# Nanobody mutations against a trafficking complex subunit

The target is trafficking protein particle complex subunit 2-like protein, from Hemiptera.

Target sequence: MAVCIAVIGKENAPKYVACYEPEEELDFHYKVHMSLDIIQEKLQPEKRVEDLYLGLLYSTEEHRLYGYVTNTKIKFVVVFKSTSLPRENEIKAMMKNIHSAYIDVICNPFYIPGEMIKSKKFDKSAKSMLTRSSTKEN

Starting nanobody, numbered sequentially like the target: EVQLVESGGGLVQAGGSLRLSCVASGITISNSTMAWYRQPPGNERDWVATIYRGRTEYADSVKGRFTVSRDNAKNTLYLQMNSLEPEDTATYYCWDFTNQIWGQGTLVTVSS

Predicted starting complex, target first:
Amino acid sequence: MAVCIAVIGKENAPKYVACYEPEEELDFHYKVHMSLDIIQEKLQPEKRVEDLYLGLLYSTEEHRLYGYVTNTKIKFVVVFKSTSLPRENEIKAMMKNIHSAYIDVICNPFYIPGEMIKSKKFDKSAKSMLTRSSTKEN
Amino acid sequence: EVQLVESGGGLVQAGGSLRLSCVASGITISNSTMAWYRQPPGNERDWVATIYRGRTEYADSVKGRFTVSRDNAKNTLYLQMNSLEPEDTATYYCWDFTNQIWGQGTLVTVSS
């Protein structure tokens, strides 16, 4: 079960965040901060990252953070509880769904690149991933 | 109209102190998770501190020098910055995680 979802711009400013509970919001920034360092390491030119899905970035006893990066260096970070971690293929499918929803946002001619994502459709799609187990795609 | 407005930035010498304010209008921040970020010139935006109710978290680089707080009656978030260093030079942004709103930023310049 995803407990937090974030879309982070190429200059590392969050463009969208959603968490299931307020307690997750407090720790989220620190965990994402650590995850961004790991994403930066994975994107070093000598590493030649070929897949948009980065897999597991960072873990604690309670949480696992997974990453995904678009070709335009927009980053998705999704946080799961360790006790209810989906299968990896389900996590990858979730990331692709977030990417598809993000594309719908940027294809709107009224969206200003670099600003917060205000789309109600995107918000509804992201929040549906927080409240449902992600086994539906299988 | 919903907005966050930061103030209190300026030029300060190394070792000095500043207090930043972030006043919210059109929304109430008392139950929001609030954060400070900073963006050094030409660099990425970095997380500084977060507050939710009575709990706080800080980036390692500012821990012990910076204190985040809020005054719910004034709908205002604060960042007390002590023992400032040239590396703290940045535009500081207030962010409401719950409502997903950024402020416009306030510039802090720390001279050596």

Every structure and binding effect described here is a computed prediction, not a measurement.

1. What does p.Arg55Tyr do in the binder's CDR2? Prediction: it scores far below the parent. Arg55 forms a salt bridge with the target's Glu23 and rests against its Leu26, whereas the tyrosine variant cannot be placed reliably on the target. A flexible, positive side chain may suit this acidic helix better than a rigid, neutral ring.

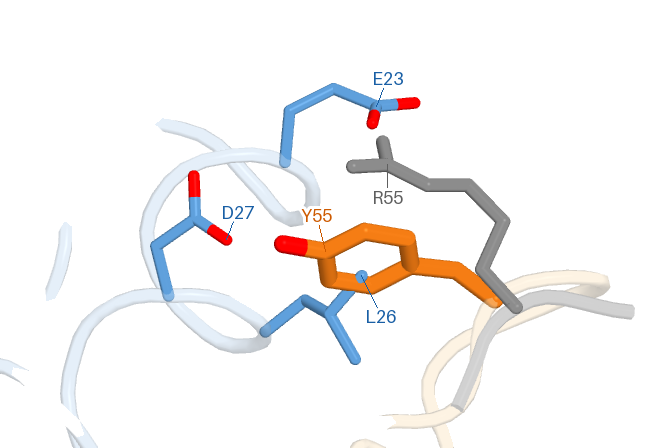
The p.Arg55Tyr variant is laid onto the parent's pose near Glu23, Leu26 and Asp27, with the old side chain gray, the new one orange and target residues blue. Each close-up shows one of several predicted models, with close polar atoms joined by dashes; only those that persist from model to model count as bonds in the text.

2. How do p.Thr50Asn and p.Glu57Arg in CDR2 combine with p.Phe97Met and p.Ile101Leu in CDR3? Prediction: the set is harmless but no improvement, so the parent stays. Asn50 adds hydrogen bonds to the target's His29 and Leu26 backbone, and Arg57 turns a like-charge encounter with target Asp27 into a salt bridge. Met97 keeps Val17, Glu25 and His29 as partners but loses Cys19 and Phe28, while position 101 makes no steady contact either way. Gains and losses may cancel.

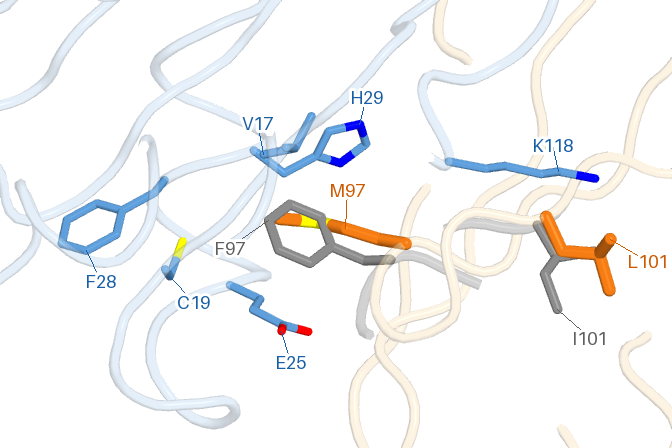
Mutations p.Phe97Met and p.Ile101Leu are shown with target Val17, Cys19, Glu25, Phe28, His29 and Lys118.

3. What about p.Ile51Gly and p.Arg55Lys in CDR2, with p.Phe97Pro and p.Gln100Ile in CDR3? Prediction: a large loss. No dependable complex emerges. In the parent, Ile51 only grazes the target, Arg55 pairs with Glu23, Phe97 lies among Val17, Phe28 and their neighbors, and Gln100 hydrogen-bonds to the Val17 backbone. Glycine and proline could disturb the binder's loops, but no single mutation can be blamed.

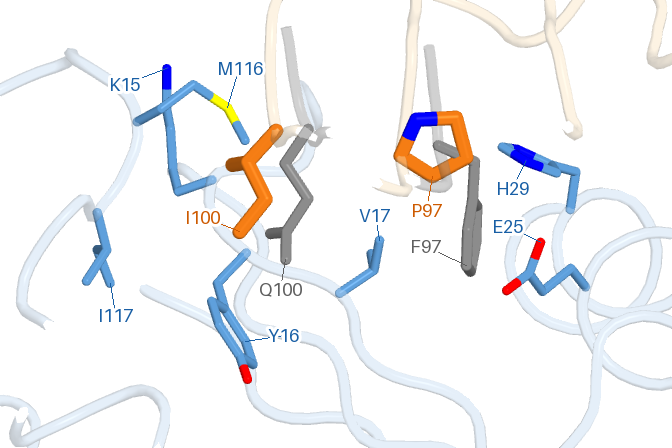
The variant carrying p.Phe97Pro and p.Gln100Ile is laid onto the parent's pose near target Tyr16, Val17, Glu25 and His29.

4. What happens with p.Tyr52Arg in CDR2? Prediction: it ranks better and becomes the parent. Tyr52 simply leans on the target's Pro22. Arginine keeps that contact and adds a hydrogen bond to the proline's backbone, which plausibly helps, as may a positive charge near the acidic helix. Meanwhile, the binder's Trp95 trades Pro14, Val17 and His29 for Met116.

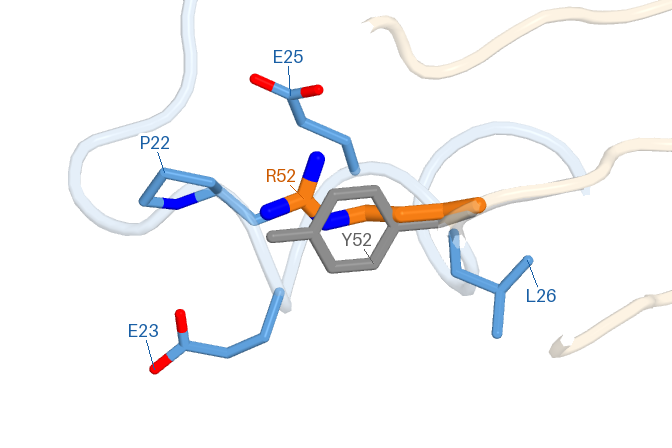
Mutation p.Tyr52Arg is shown with target Pro22, Glu23, Glu25 and Leu26.

5. How does CDR2 respond to p.Thr50Arg, p.Arg52Trp, p.Thr56Phe and p.Glu57Phe? Prediction: the variant ranks far worse. Its position on the target becomes uncertain. In the parent, Thr50, Glu57 and, faintly, Thr56 all meet the target's Leu26, while Arg52 bonds to Pro22. So much added bulk may crowd the helix, though the individual effects cannot be separated.

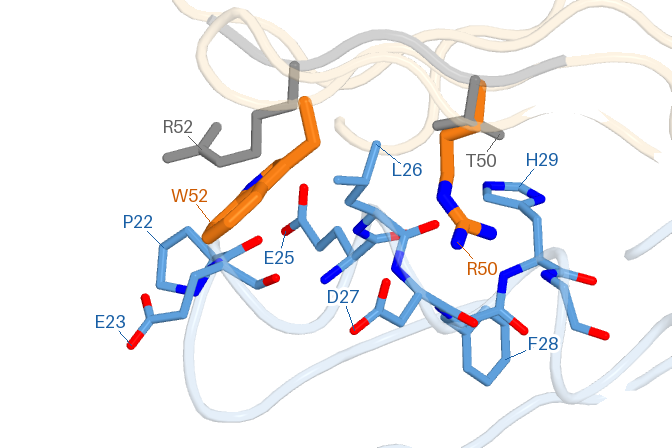
The variant carrying p.Thr50Arg and p.Arg52Trp is laid onto the parent's pose near target Pro22, Glu25, Leu26 and His29.

6. What is the effect of p.Phe97Tyr in CDR3? Prediction: it is harmful. Phe97 touches the target's Val17, Cys19, Glu25, Phe28 and His29. Tyrosine gains Ala18 and a hydrogen bond to the Cys19 backbone but leaves Phe28 and His29, and the binder's Thr50 also loses His29. The hydroxyl seems to draw the ring away from the helix.

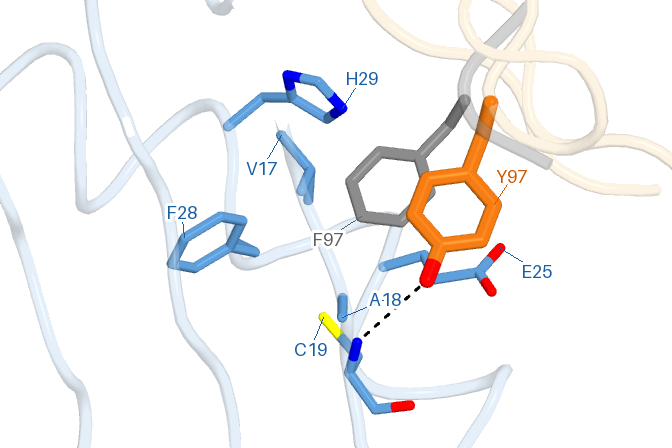
Mutation p.Phe97Tyr is shown with target Val17, Ala18, Cys19, Glu25, Phe28 and His29.

7. And p.Phe97Asn at the same position? Prediction: a gain, which is carried forward. Asparagine gives up most of the ring's packing but hydrogen-bonds to the target's Glu25 and His29. The binder's Trp95 regains His29, now with a hydrogen bond, although Thr50 loses it. A small amide apparently serves these polar partners better than a ring does.

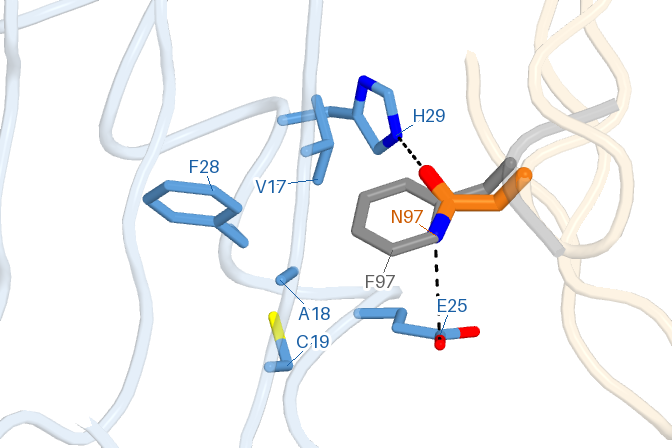
Mutation p.Phe97Asn is shown with target Val17, Cys19, Glu25, Phe28 and His29.

8. Where does p.Gln100Met in CDR3 leave the design? Prediction: below the parent. Both side chains lie against the target's Tyr16 and Val17, but methionine cannot make glutamine's hydrogen bond to the Val17 backbone. In this parent, that bond may be worth more than the contacts gained elsewhere, from Arg52 to target Pro22 and from Asn97 to target His29.

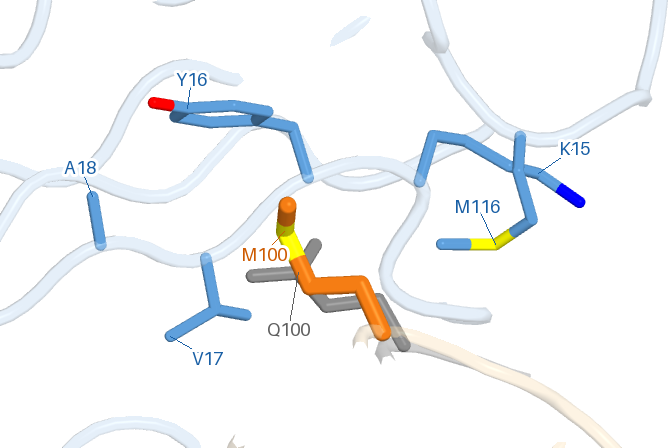
Mutation p.Gln100Met is shown with target Tyr16, Val17 and Met116.

9. What follows from p.Trp95Phe in CDR3? Prediction: it sharply diminishes binding. Trp95 touches the target's Val17, His29 and Met116 and hydrogen-bonds to His29. Phenylalanine is smaller and lacks the ring nitrogen, which may matter in this parent, but the model offers no trustworthy arrangement to check that against.

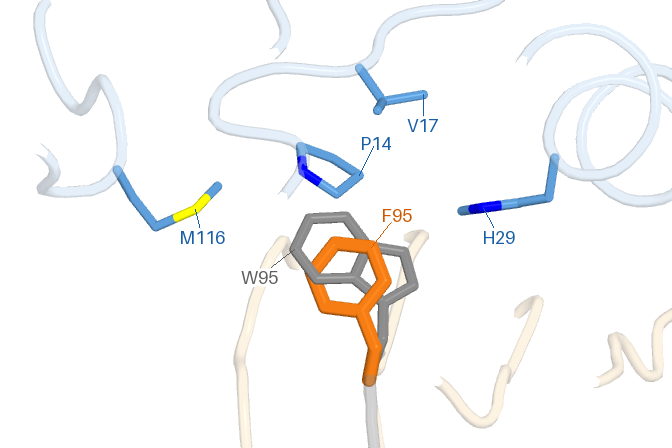
The p.Trp95Phe variant is laid onto the parent's pose near target Pro14, Val17, His29 and Met116.

10. How do p.Thr50Met and p.Arg52His fare together in CDR2? Prediction: they rank far worse. The parent's Thr50 sits against target Leu26, and Arg52 spans Pro22 and Leu26, whereas the variant finds no convincing fit. Methionine adds bulk and histidine has less reach and charge, so either could be responsible.

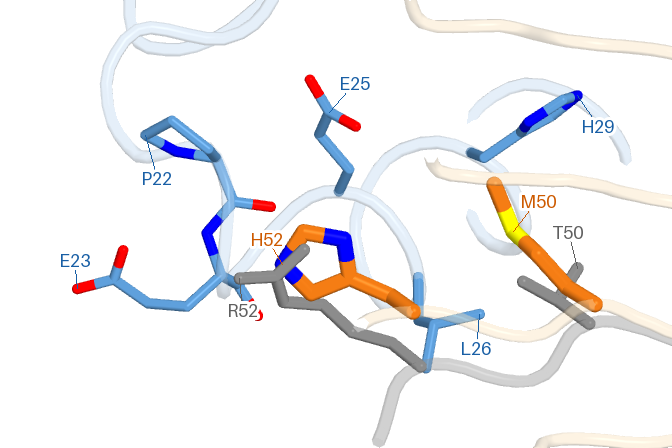
Mutations p.Arg52His and p.Thr50Met are shown with target Pro22, Glu25, Leu26 and His29.

11. What do p.Ile51Val and p.Glu57Leu bring to CDR2? Prediction: they boost binding, and both are kept. Position 51 only brushes the target's Leu26, before and after. Leu57 rests on Leu26 and Asp27 without glutamate's repulsion from Asp27, and the binder's Arg52 recovers its bond to the Pro22 backbone. Removing the like charge is a plausible explanation, though neither mutation is tested alone.

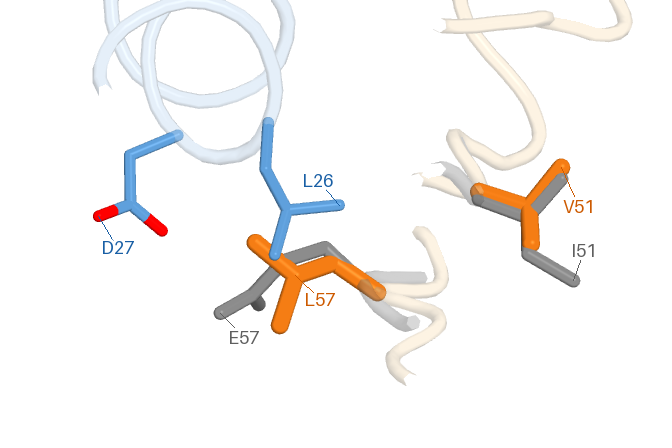
Mutations p.Glu57Leu and p.Ile51Val are shown with target Leu26 and Asp27.

12. What does p.Arg55Lys do by itself in CDR2? Prediction: it is about neutral, and the parent stays. By now Arg55 has no salt bridge to the target's Glu23 and just lies against Leu26. Lysine does the same, suggesting that either long, positive side chain will serve.

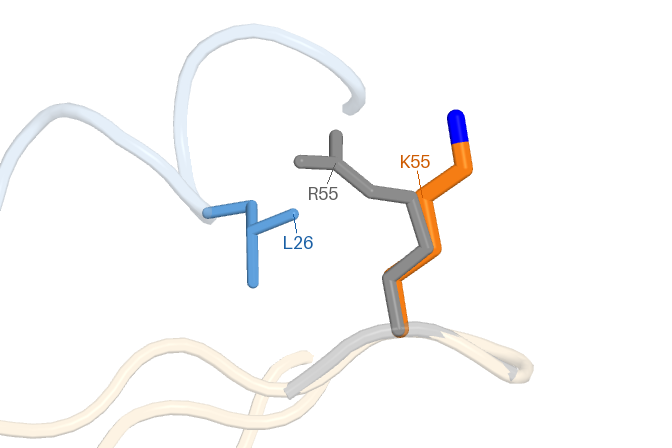
Mutation p.Arg55Lys is shown with target Leu26.

13. How does p.Leu57Tyr in CDR2 compare? Prediction: it is very harmful. Where leucine sits snugly on the target's Leu26 and Asp27, tyrosine hardly reaches them. Hydrogen bonds also vanish from binder Asp46 to target His33, Arg52 to Pro22, and Asn99 to Lys118. The ring may fit poorly enough to shift the whole binder.

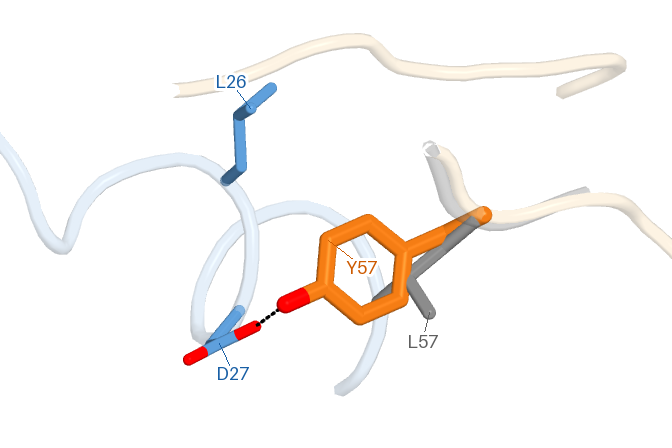
Mutation p.Leu57Tyr is shown with target Leu26 and Asp27.

14. What comes of p.Ser30Arg in CDR1 with p.Trp95Phe, p.Thr98Arg and p.Gln100Met in CDR3? Prediction: the variant scores above the parent and replaces it. Phe95 keeps tryptophan's packing on the target's Val17, His29 and Met116. Met100 loses the Val17 hydrogen bond but adds Met116, retaining Tyr16, Val17 and a backbone bond to Lys118. Positions 30 and 98 have no steady contact before or after, and the binder's Trp102 loses Ala13. Both p.Trp95Phe and p.Gln100Met are predicted losses alone in an earlier parent, so context evidently matters, but the contacts do not explain the reversal.

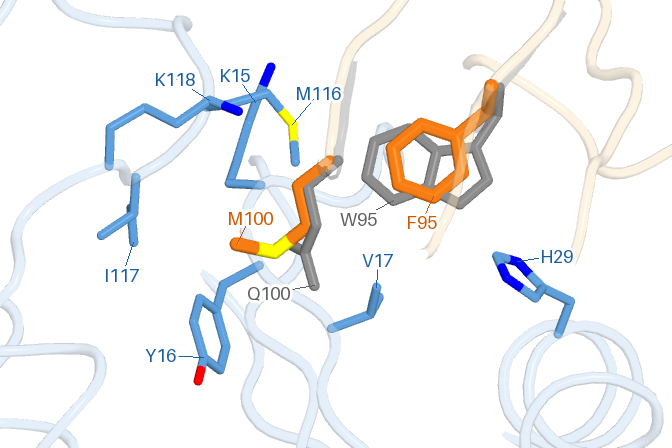
Mutations p.Gln100Met and p.Trp95Phe are shown with target Tyr16, Val17, His29, Met116 and Lys118.

15. How do p.Arg52Tyr and p.Leu57Tyr in CDR2 work with p.Asn97Ser and p.Ile101Val in CDR3? Prediction: the set ranks far worse. Tyr52 keeps only target Leu26, losing arginine's Pro22 bond and a salt bridge to Glu25. Tyr57 leaves Leu26 and Asp27 for Tyr30, Ser97 loses the hydrogen bonds to Glu25 and His29, and Val101 drops a faint touch on Lys118. The binder's backbone bonds to Lys118 also go. The damage may be shared, although p.Leu57Tyr alone is already a large predicted loss.

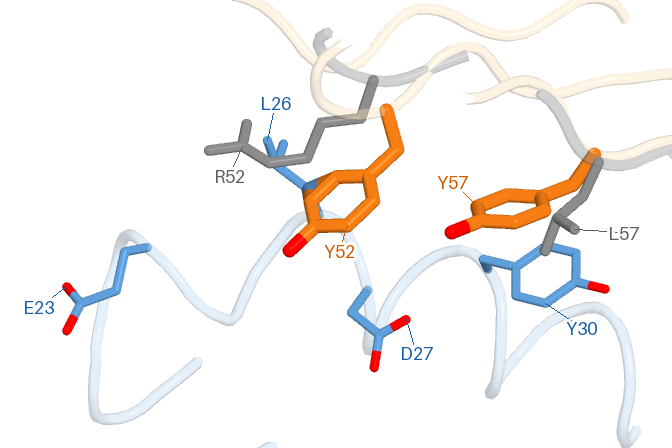
Mutations p.Arg52Tyr and p.Leu57Tyr are shown near target Glu23, Leu26, Asp27 and Tyr30, with the parent laid onto the new pose.

The best design is variant 14, which ranks far above the start and has a confidently predicted interface. It carries p.Ser30Arg, p.Ile51Val, p.Tyr52Arg, p.Glu57Leu, p.Trp95Phe, p.Phe97Asn, p.Thr98Arg and p.Gln100Met.

Final sequence: EVQLVESGGGLVQAGGSLRLSCVASGITIRNSTMAWYRQPPGNERDWVATVRRGRTLYADSVKGRFTVSRDNAKNTLYLQMNSLEPEDTATYYCFDNRNMIWGQGTLVTVSS

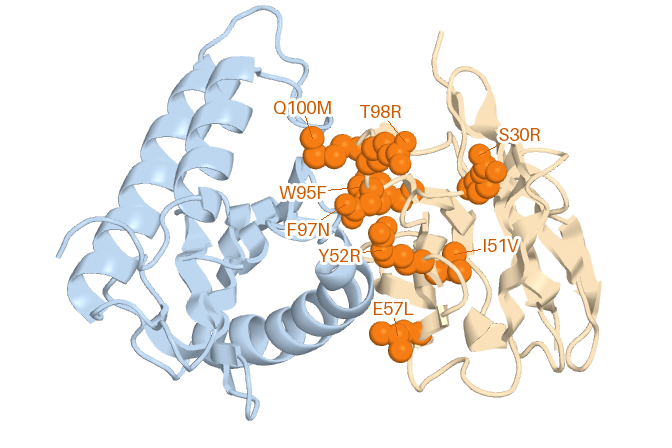
The final complex is shown with the target pale blue, the binder pale orange and side chains that differ from the start as orange spheres.

Along the target's acidic helix, the predictions favor arginine at binder position 52, reaching Pro22 and Glu25, and arginine or lysine at 55, against Leu26. They favor a small amide at 97, bonding to Glu25 and His29, and leucine at 57 (tested alongside Val51) over a negative charge near Asp27.

On the target's Tyr16, Val17 and Met116, the predictions favor nonpolar Phe95 and Met100, but only within the final combination. The unmutated binder residues Thr33, Tyr37, Gln39, Glu44, Arg45, Asp46, Trp47, Asn99 and Trp102 supply much of the remaining modelled interface. The predictions argue against tyrosine at 55, 57 or 97, and against combinations that add bulk at position 50 while replacing Arg52.